Fitting an antibody to the charged surface of a helix-turn-helix protein

The site on this HTH domain-containing protein from Anthropogastromicrobium posed a mixed chemical problem. Acidic and basic side chains lay among hydrophobic ones, across helices, strands and loops, and a binder had to displace water from all of them at once. Every structure and every verdict on binding here came from computation, with nothing measured.

The target sequence was: MENDCIPVNRKILYNDSLNCKEKIALIILLDTEAGSISYDHLAKKMDVTKPTAIATIKSLKDKGFLKCNLKQNRKQNGRTVTNQYFVTI

The starting antibody Fv, numbered sequentially along each chain, was: VH: EVKLVESGGGLVKPGGSLKLSCAASGFSIEYYRMSWVRQTPEKRLEWVVSISSEGDLDYLDSVKGRFTVSRDNARNILYLQMTSLRSEDTAMYFCARVPRGQQGPGSAMAVWGAGTSVTVSS VL: DVLMTQTPLSLPVSLGDQASISCRSSQTLLEFEGIYLLDWFLQKPGQSPKLLIYKASTRASGVPDRFSGSGSGTDFTLKISRVEAEDLGVYYCFQSDEVPPTFGGGTKLEIK

Folding the sequences together gives this model.
């Protein structure tokens, strides 16, 4: 079955500067469509609380592994703010 | 081989209903944004609706409240339930897959079915 | 909604000619990390659309290098350096920067 697996970059998997939450977050973010995912969905995929997912993203940004753009598309009904991410590794 | 096959199109009167199916093979629709796109008789392409891998829905305003997208992950089928059909809904309806991953086509619709024809006529 | 305007509507060419198709958006498309969510499709008669170019300038798998995309902001261009018979059909640009994502009106590439 095509696309049931994704490749995992060894630069992430074995990076001594990353804890386990950070490694999993980067892997998930690399696999999202156009780098777009809400904090709620990210937290669910990581199996953590929303504050923990937010803190993990902040840590990755501070370490230089991730760039973020808040997508403030207020033209959509009910406006779920979905952040856009770019993994720099 | 990745493949999408639409079915369920036909001739229906205004105000009527129709349910389109898109059978996917070679991949699991569960993990992808899937979209319906229609092509009018004048050959204009129009995005209609999408459902994300997380289940988030976006609808073209003119179909909101009349069309419902859904999927059955176990059967690997995407559906489009259309109600209150109007003549302007007449089109060839395609389903399309949006790829995953930062390095690929991004949000581009890279895999399309052959389409199923819907005609809404008195 | 973002209106995508393509010019010309019809582009007659001789085989071997260079062809250039323009796509203009009604508002600036967002650039993030050098990426525009602007795609080009080719639809040959009796077929579904096929992705040619994504992210404004990247060729999809299997697309010959005679196709190139460029542009930024509101102005995007698809070029074909030497037109072949298999290139004939209708070209559409497509933005997915904003919901609803929208197509241009199409440009028919045809033989003179």
């Amino acid at each position: 079955m095509e696309n049931d697996c994704i490749p995992v970059n060894r630069k992430i998997l074995y990076n001594d500067s990353l804890n386990c939450k950070e490694k999993i977050a980067l892997i998930i973010l690399l696999d999202t469509e156009a780098g777009s995912i809400s904090y709620d969905h990210l937290a669910k995929k990581m199996d953590v609380t929303k504050p923990t997912a937010i803190a993990t993203i902040k840590s990755l940004k501070d370490k230089g592994f991730l760039k973020c753009n808040l997508k403030q598309n207020r033209k959509q009904n009910g406006r779920t703010v979905t952040n856009q991410y770019f993994v720099t590794i | 081989e990745v493949k999408l096959v639409e079915s369920g199109g036909g001739l229906v009167k205004p105000g009527g209903s129709l349910k389109l199916s898109c059978a996917a093979s070679g991949f699991s629709i569960e993990y992808y944004r899937m979209s319906w796109v229609r092509q009018t008789p004048e050959k204009r392409l129009e995005w209609v609706v999408s459902i994300s891998s997380e289940g988030d829905l976006d609808y073209l305003d003119s179909v909101k409240g009349r069309f419902t997208v859904s999927r059955d992950n176990a059967r690997n089928i995407l559906y489009l339930q259309m109600t209150s059909l109007r003549s302007e809904d007449t089109a060839m309806y395609f389903c399309a897959r949006v790829p995953r991953g930062q390095q690929g086509p991004g949000s581009a619709m890279a895999v399309w079915g052959a389409g199923t024809s819907v005609t809404v006529s008195s | 909604d973002v209106l995508m305007t393509q010019t010309p509507l019809s582009l007659p060419v001789s085989l071997g000619d260079q062809a250039s198709i323009s796509c203009r958006s009604s508002q600036t498309l967002l650039e993030f990390e050098g990426i525009y969510l602007l795609d080009w499709f080719l639809q040959k008669p009796g077929q579904s659309p096929k992705l040619l170019i994504y992210k404004a300038s990247t060729r999809a798998s299997g697309v010959p290098d005679r196709f190139s995309g460029s542009g930024s902001g509101t102005d995007f261009t698809l070029k074909i350096s030497r037109v072949e018979a298999e290139d004939l059909g209708v070209y559409y640009c497509f933005q997915s920067d904003e919901v609803p994502p929208t197509f241009g009106g199409g440009t028919k590439l045809e033989i003179k």

The heavy chain met the target's N-terminus, the stretch from Leu30 to Glu33, and the helix carrying His41 and Lys45. The light chain's CDR-L1 lay against the strands around Cys68 and Phe86. This design served as the first running best.

The first variant changed heavy tyrosine 31 to phenylalanine and heavy tyrosine 32 to glycine. The former had grazed target Asp4, and the latter had no steady contact. The pair was expected to weaken binding. Both new residues only brushed the target, and heavy Arg33 lost its salt bridge to target Glu33, suggesting that the original residues helped position the loop.

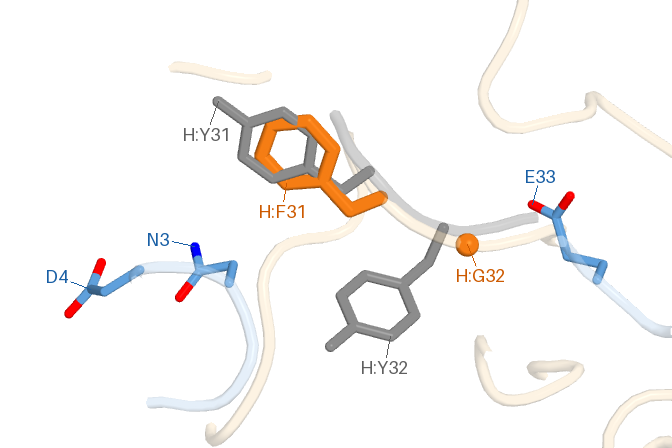
Heavy tyrosine 31 to phenylalanine and tyrosine 32 to glycine near target Asn3, Asp4 and Glu33, with old side chains gray, new ones orange and target residues blue. These views use one predicted model apiece and draw its polar contacts as dashes; the text goes by what most predictions agree on, which may be fewer bonds.

Next came heavy arginine 33 to phenylalanine, at that salt bridge, with light valine 99 to isoleucine, where there had been no lasting contact. Under these substitutions, predicted affinity fell sharply. No reliable pose emerged, perhaps because a neutral ring could not compensate the target's carboxylate.

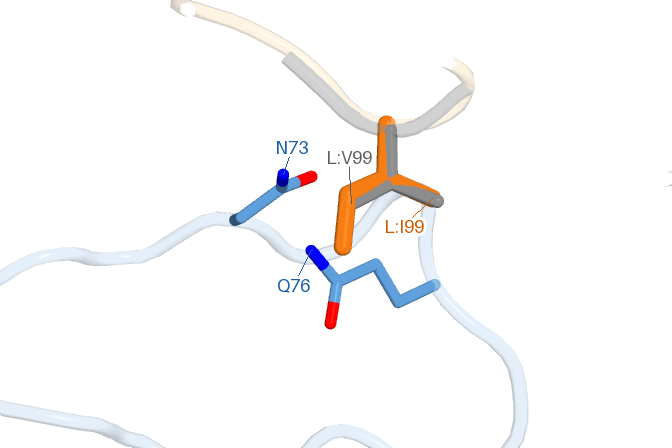
Light valine 99 to isoleucine, laid onto the earlier pose, near target Asn73 and Gln76.

Heavy arginine 33 to lysine revisited the same bridge, alongside heavy glycine 101 to tyrosine, where the backbone had hydrogen-bonded to target Thr32. It seemed that this left modelled affinity lower. The lysine still touched target Glu33 but formed no salt bridge, while the tyrosine reached target Pro7 and gave up the backbone bond. Heavy Gln102 also lost contact with target Phe86. Keeping the positive charge was apparently not enough in this combination.

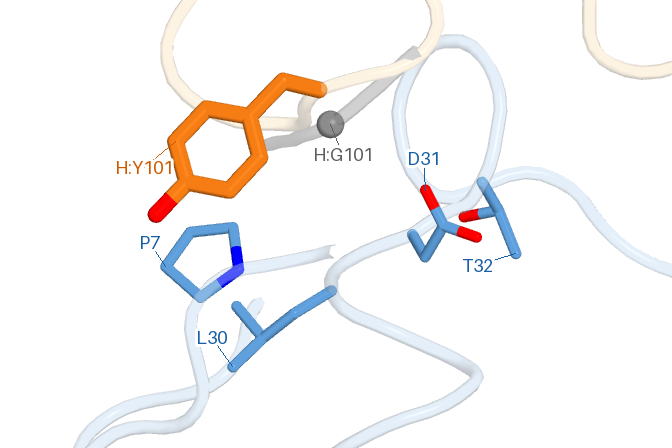
Heavy glycine 101 to tyrosine amid target Pro7, Leu30, Asp31 and Thr32.

Heavy glycine 101 to leucine was then paired with light glutamate 98 to tryptophan, whose glutamate had skimmed target Lys75. This weakened computed binding. The leucine kept the bond to target Thr32 and the tryptophan met target Arg74, but the pose moved and the heavy Arg33 bridge broke. Added bulk may have unseated the antibody.

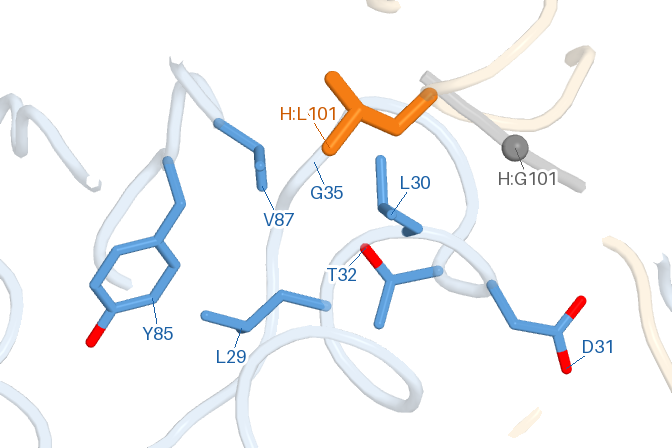
Heavy glycine 101 to leucine beside target Leu29 to Thr32, Tyr85 and Val87.

Heavy tyrosine 31 to serine and heavy tyrosine 32 to methionine returned to two rings with little direct contact. These were expected to weaken the complex greatly. The antibody could not be placed with confidence, which again hinted at a structural role for the tyrosines.

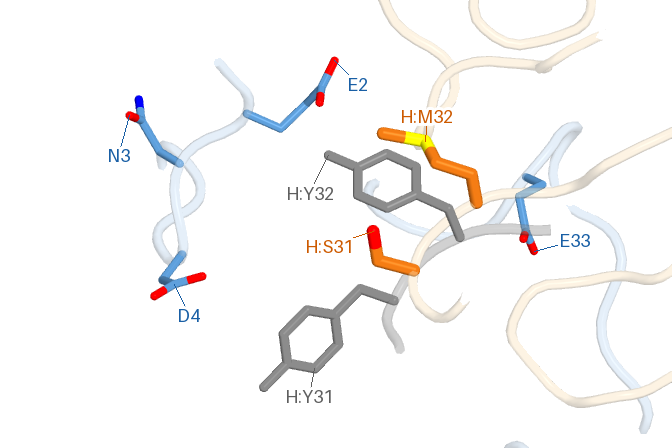
Heavy tyrosine 31 to serine and tyrosine 32 to methionine near target Glu2, Asn3, Asp4 and Glu33.

Heavy glutamate 54 to aspartate and heavy arginine 100 to isoleucine altered residues that bridged to target Lys45 and Asp31, respectively. Binding was expected to weaken severely. No trustworthy pose was found. Shortening one charged arm and removing the other could have cost both ion pairs.

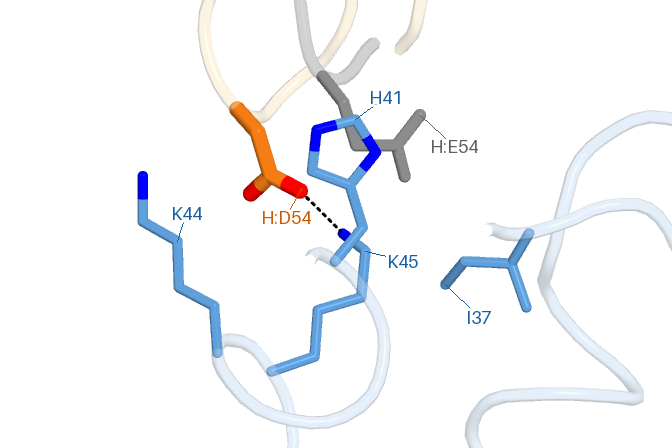
Heavy glutamate 54 to aspartate near target Ile37, His41, Lys44 and Lys45.

Heavy arginine 97 to glutamate and heavy proline 99 to alanine lay in CDR-H3, where the arginine had no steady contact and the proline grazed target Glu33. Under this pair, predicted affinity went up, and the variant became the running best. Neither position gained a contact. Elsewhere, heavy Asp58 bridged to target Arg79, and CDR-H1 traded its hold on target Glu2 for backbone bonds to Asn3 and Asp4, although heavy Asp56 lost its bond to target His41. The effect was probably indirect, through loop shape or charge.

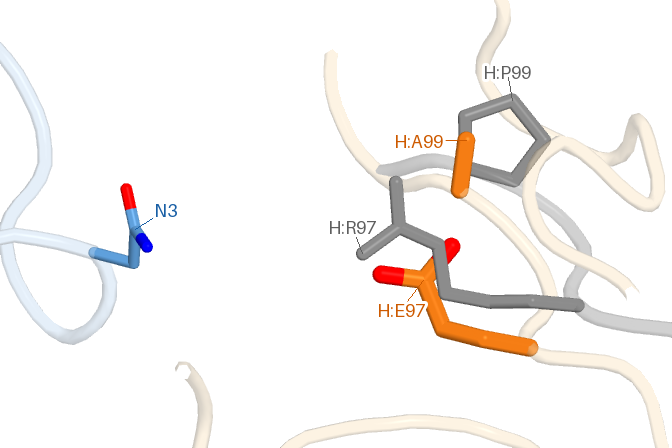
Heavy arginine 97 to glutamate and proline 99 to alanine, with target Asn3.

With both carried forward, heavy tyrosine 31 to tryptophan and heavy aspartate 58 to threonine changed residues that now rested on target Asp4 and bridged to target Arg79. This appeared to leave computed affinity far lower. The tryptophan merely brushed target Lys45 and the threonine made no steady contact, so losing both original interactions was the likely cause.

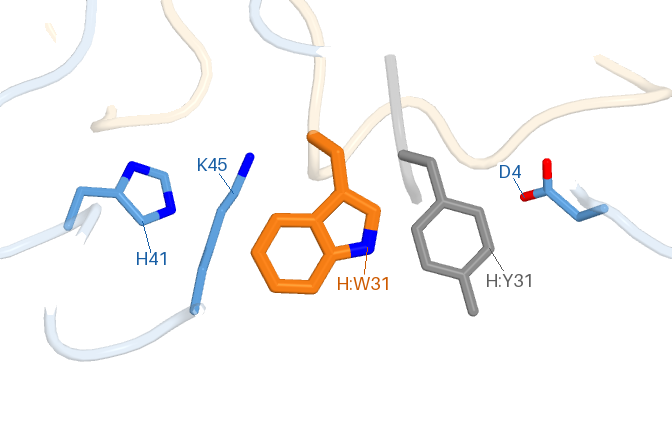
Heavy tyrosine 31 to tryptophan with target Asp4, His41 and Lys45.

Light phenylalanine 32 to leucine came with light isoleucine 35 to glycine. The ring had covered target Lys67 to Asn69 and Gln84 to Phe86, and the isoleucine had leaned on Phe86. The changes greatly weakened predicted binding. Leucine retained only Gln84 and glycine nothing, suggesting that this strand surface needed broad hydrophobic cover.

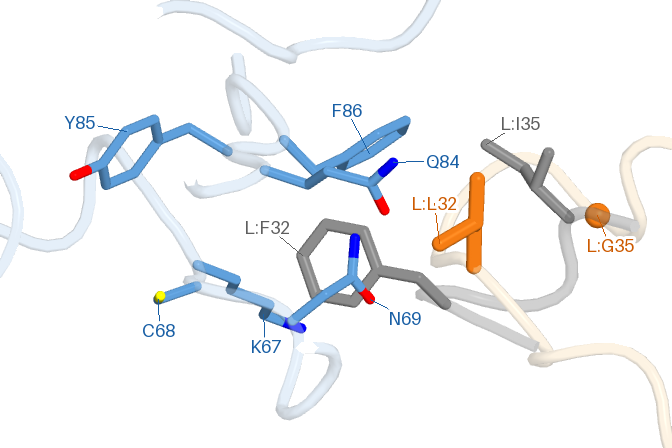
Light phenylalanine 32 to leucine and isoleucine 35 to glycine against target Lys67 to Asn69 and Gln84 to Phe86.

Heavy serine 28 to aspartate replaced a hydrogen-bond partner of target Asp4, and heavy arginine 100 to tyrosine replaced the ionic partner of target Asp31. The complex was expected to be much weaker. Its pose was uncertain, but putting acid beside acid while removing a countercharge offered a plausible explanation.

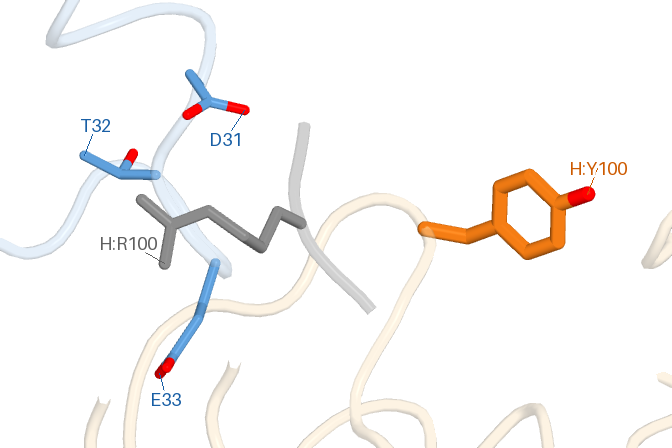
Heavy arginine 100 to tyrosine, laid onto the earlier pose, beside target Asp31, Thr32 and Glu33.

Heavy glycine 26 to leucine and heavy serine 107 to isoleucine enlarged residues whose backbones bonded to target Asn3 and Glu33, respectively. They were expected to weaken binding substantially. The leucine skimmed the target's N-terminus and the isoleucine lay against target Glu33, but both bonds vanished. Small residues had probably allowed the close approach.

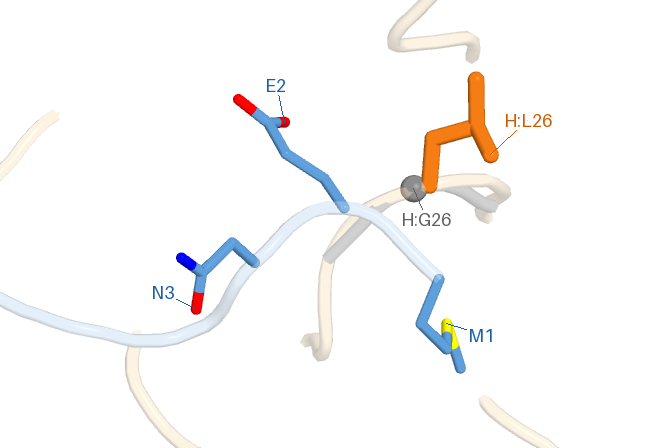
Heavy glycine 26 to leucine near target Met1, Glu2 and Asn3.

Heavy tyrosine 32 to threonine, at a glancing contact with target Asn3, accompanied heavy aspartate 58 to glutamate, at the bridge to target Arg79. Under these changes, modelled affinity went down. The threonine still grazed Asn3, but the glutamate lost the bridge and heavy Ser28 released target Asp4. Side-chain length seemed to matter as well as charge.

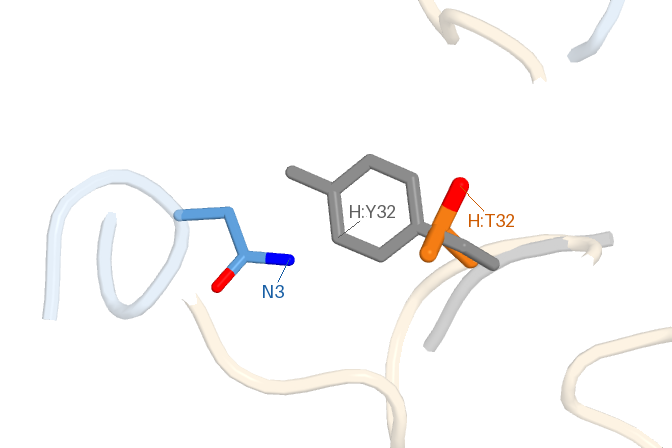
Heavy tyrosine 32 to threonine beside target Asn3.

Light phenylalanine 32 to isoleucine changed the ring covering the strands, and light glutamate 33 to aspartate shortened a residue that touched target Phe86 and bridged to target Lys67. This seemed to leave predicted affinity much lower. No dependable pose resulted, possibly because both replacements fell short of the strands.

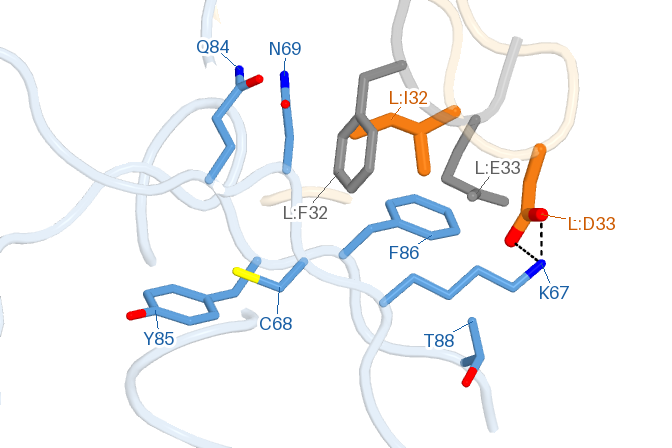
Light phenylalanine 32 to isoleucine and glutamate 33 to aspartate by target Lys67 to Asn69, Gln84 to Phe86 and Thr88.

Light phenylalanine 32 to methionine tested that ring again, with heavy phenylalanine 27 to methionine, where the ring had brushed target Met1, Asn3 and Asp4. This weakened computed binding considerably. Yet light Met32 kept the strand contacts except Lys67, and heavy Met27 still brushed Asn3. The contacts did not explain so large a loss, though ring rigidity may have mattered at either position.

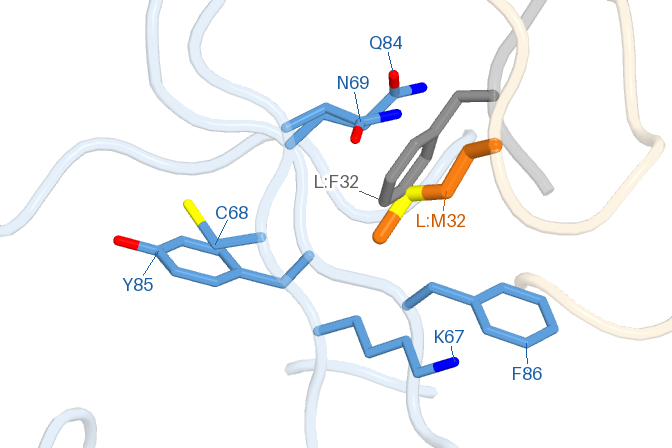
Light phenylalanine 32 to methionine against target Lys67 to Asn69 and Gln84 to Phe86.

Light leucine 30 to glutamate changed a residue lying against target Lys71, while light threonine 58 to asparagine changed one without steady contact. The pair was expected to strengthen the complex, and it joined the running best. The glutamate bridged to Lys71 and hydrogen-bonded to target Asn69. Heavy Asp56 regained target His41 and heavy Asp61 paired with target Arg79, although light Glu33 lost its bridge to target Lys67. Giving the lysine a countercharge was the likeliest benefit, but it was not tested alone.

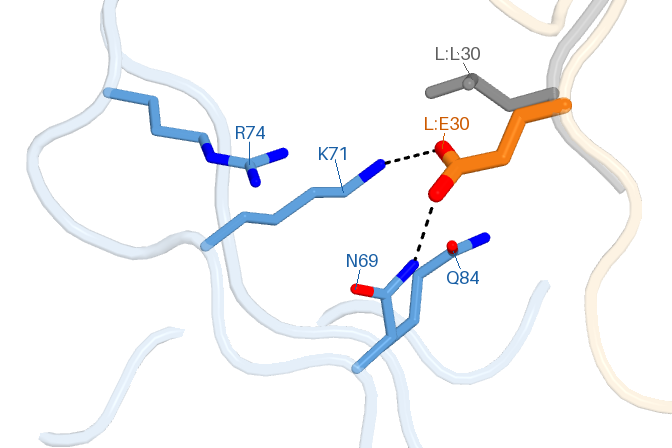
Light leucine 30 to glutamate among target Asn69, Lys71, Arg74 and Gln84.

On that background came light glutamate 33 to aspartate and light glutamate 98 to alanine. The former had lain against target Lys67 and Phe86, the latter against target Gln76. Binding was expected to weaken markedly. The aspartate only grazed Lys67, the alanine lost contact, and the pose shifted, costing CDR-H2 interactions with target His41 and Lys45. The longer side chains had probably helped hold the orientation.

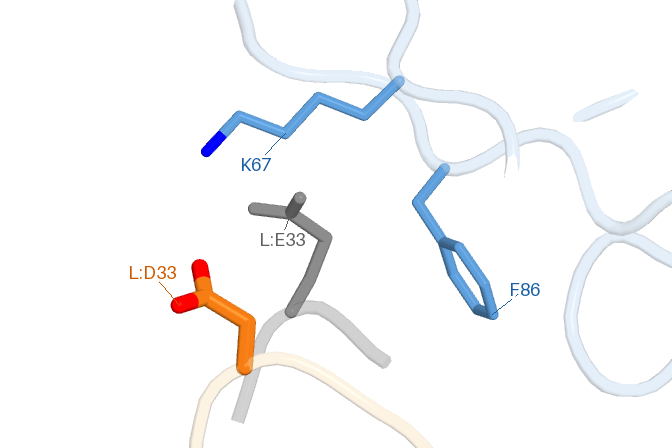
Light glutamate 33 to aspartate beside target Lys67 and Phe86.

The best design overall carried heavy arginine 97 to glutamate, heavy proline 99 to alanine, light leucine 30 to glutamate and light threonine 58 to asparagine. It had a confidently modelled interface and was predicted to bind far better than the start.

Its sequence was: VH: EVKLVESGGGLVKPGGSLKLSCAASGFSIEYYRMSWVRQTPEKRLEWVVSISSEGDLDYLDSVKGRFTVSRDNARNILYLQMTSLRSEDTAMYFCAEVARGQQGPGSAMAVWGAGTSVTVSS VL: DVLMTQTPLSLPVSLGDQASISCRSSQTLEEFEGIYLLDWFLQKPGQSPKLLIYKASNRASGVPDRFSGSGSGTDFTLKISRVEAEDLGVYYCFQSDEVPPTFGGGTKLEIK

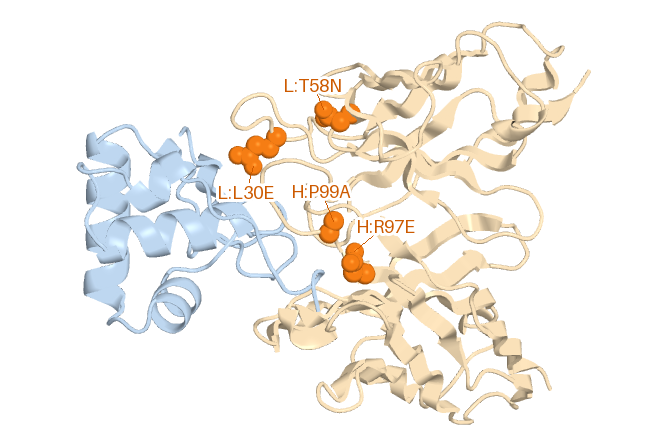
The whole final complex, with the target pale blue, the binder pale orange and side chains differing from the start as orange spheres.

Because substitutions came in pairs, the lessons for single positions remained inferences. The predictions favored heavy Arg33 and Arg100 facing target Glu33 and Asp31, with acids facing the target's bases: heavy Glu54 at Lys45, heavy Asp58 at Arg79 and light Glu30 at Lys71. On the strands, they favored aromatic light Phe32, flanked by long Glu33 and hydrophobic Ile35. Heavy Gln102, never substituted, tied target Leu30 to Phe86 and Val87.

They also favored small residues at heavy 26, 28, 101 and 107, where backbone bonds formed, tyrosines at heavy 31 and 32, and glutamate with alanine at heavy 97 and 99. They argued against crowding those backbone bonds, replacing the interface rings, neutralizing the salt bridges, or assuming that a side chain of the same charge but a different length would serve.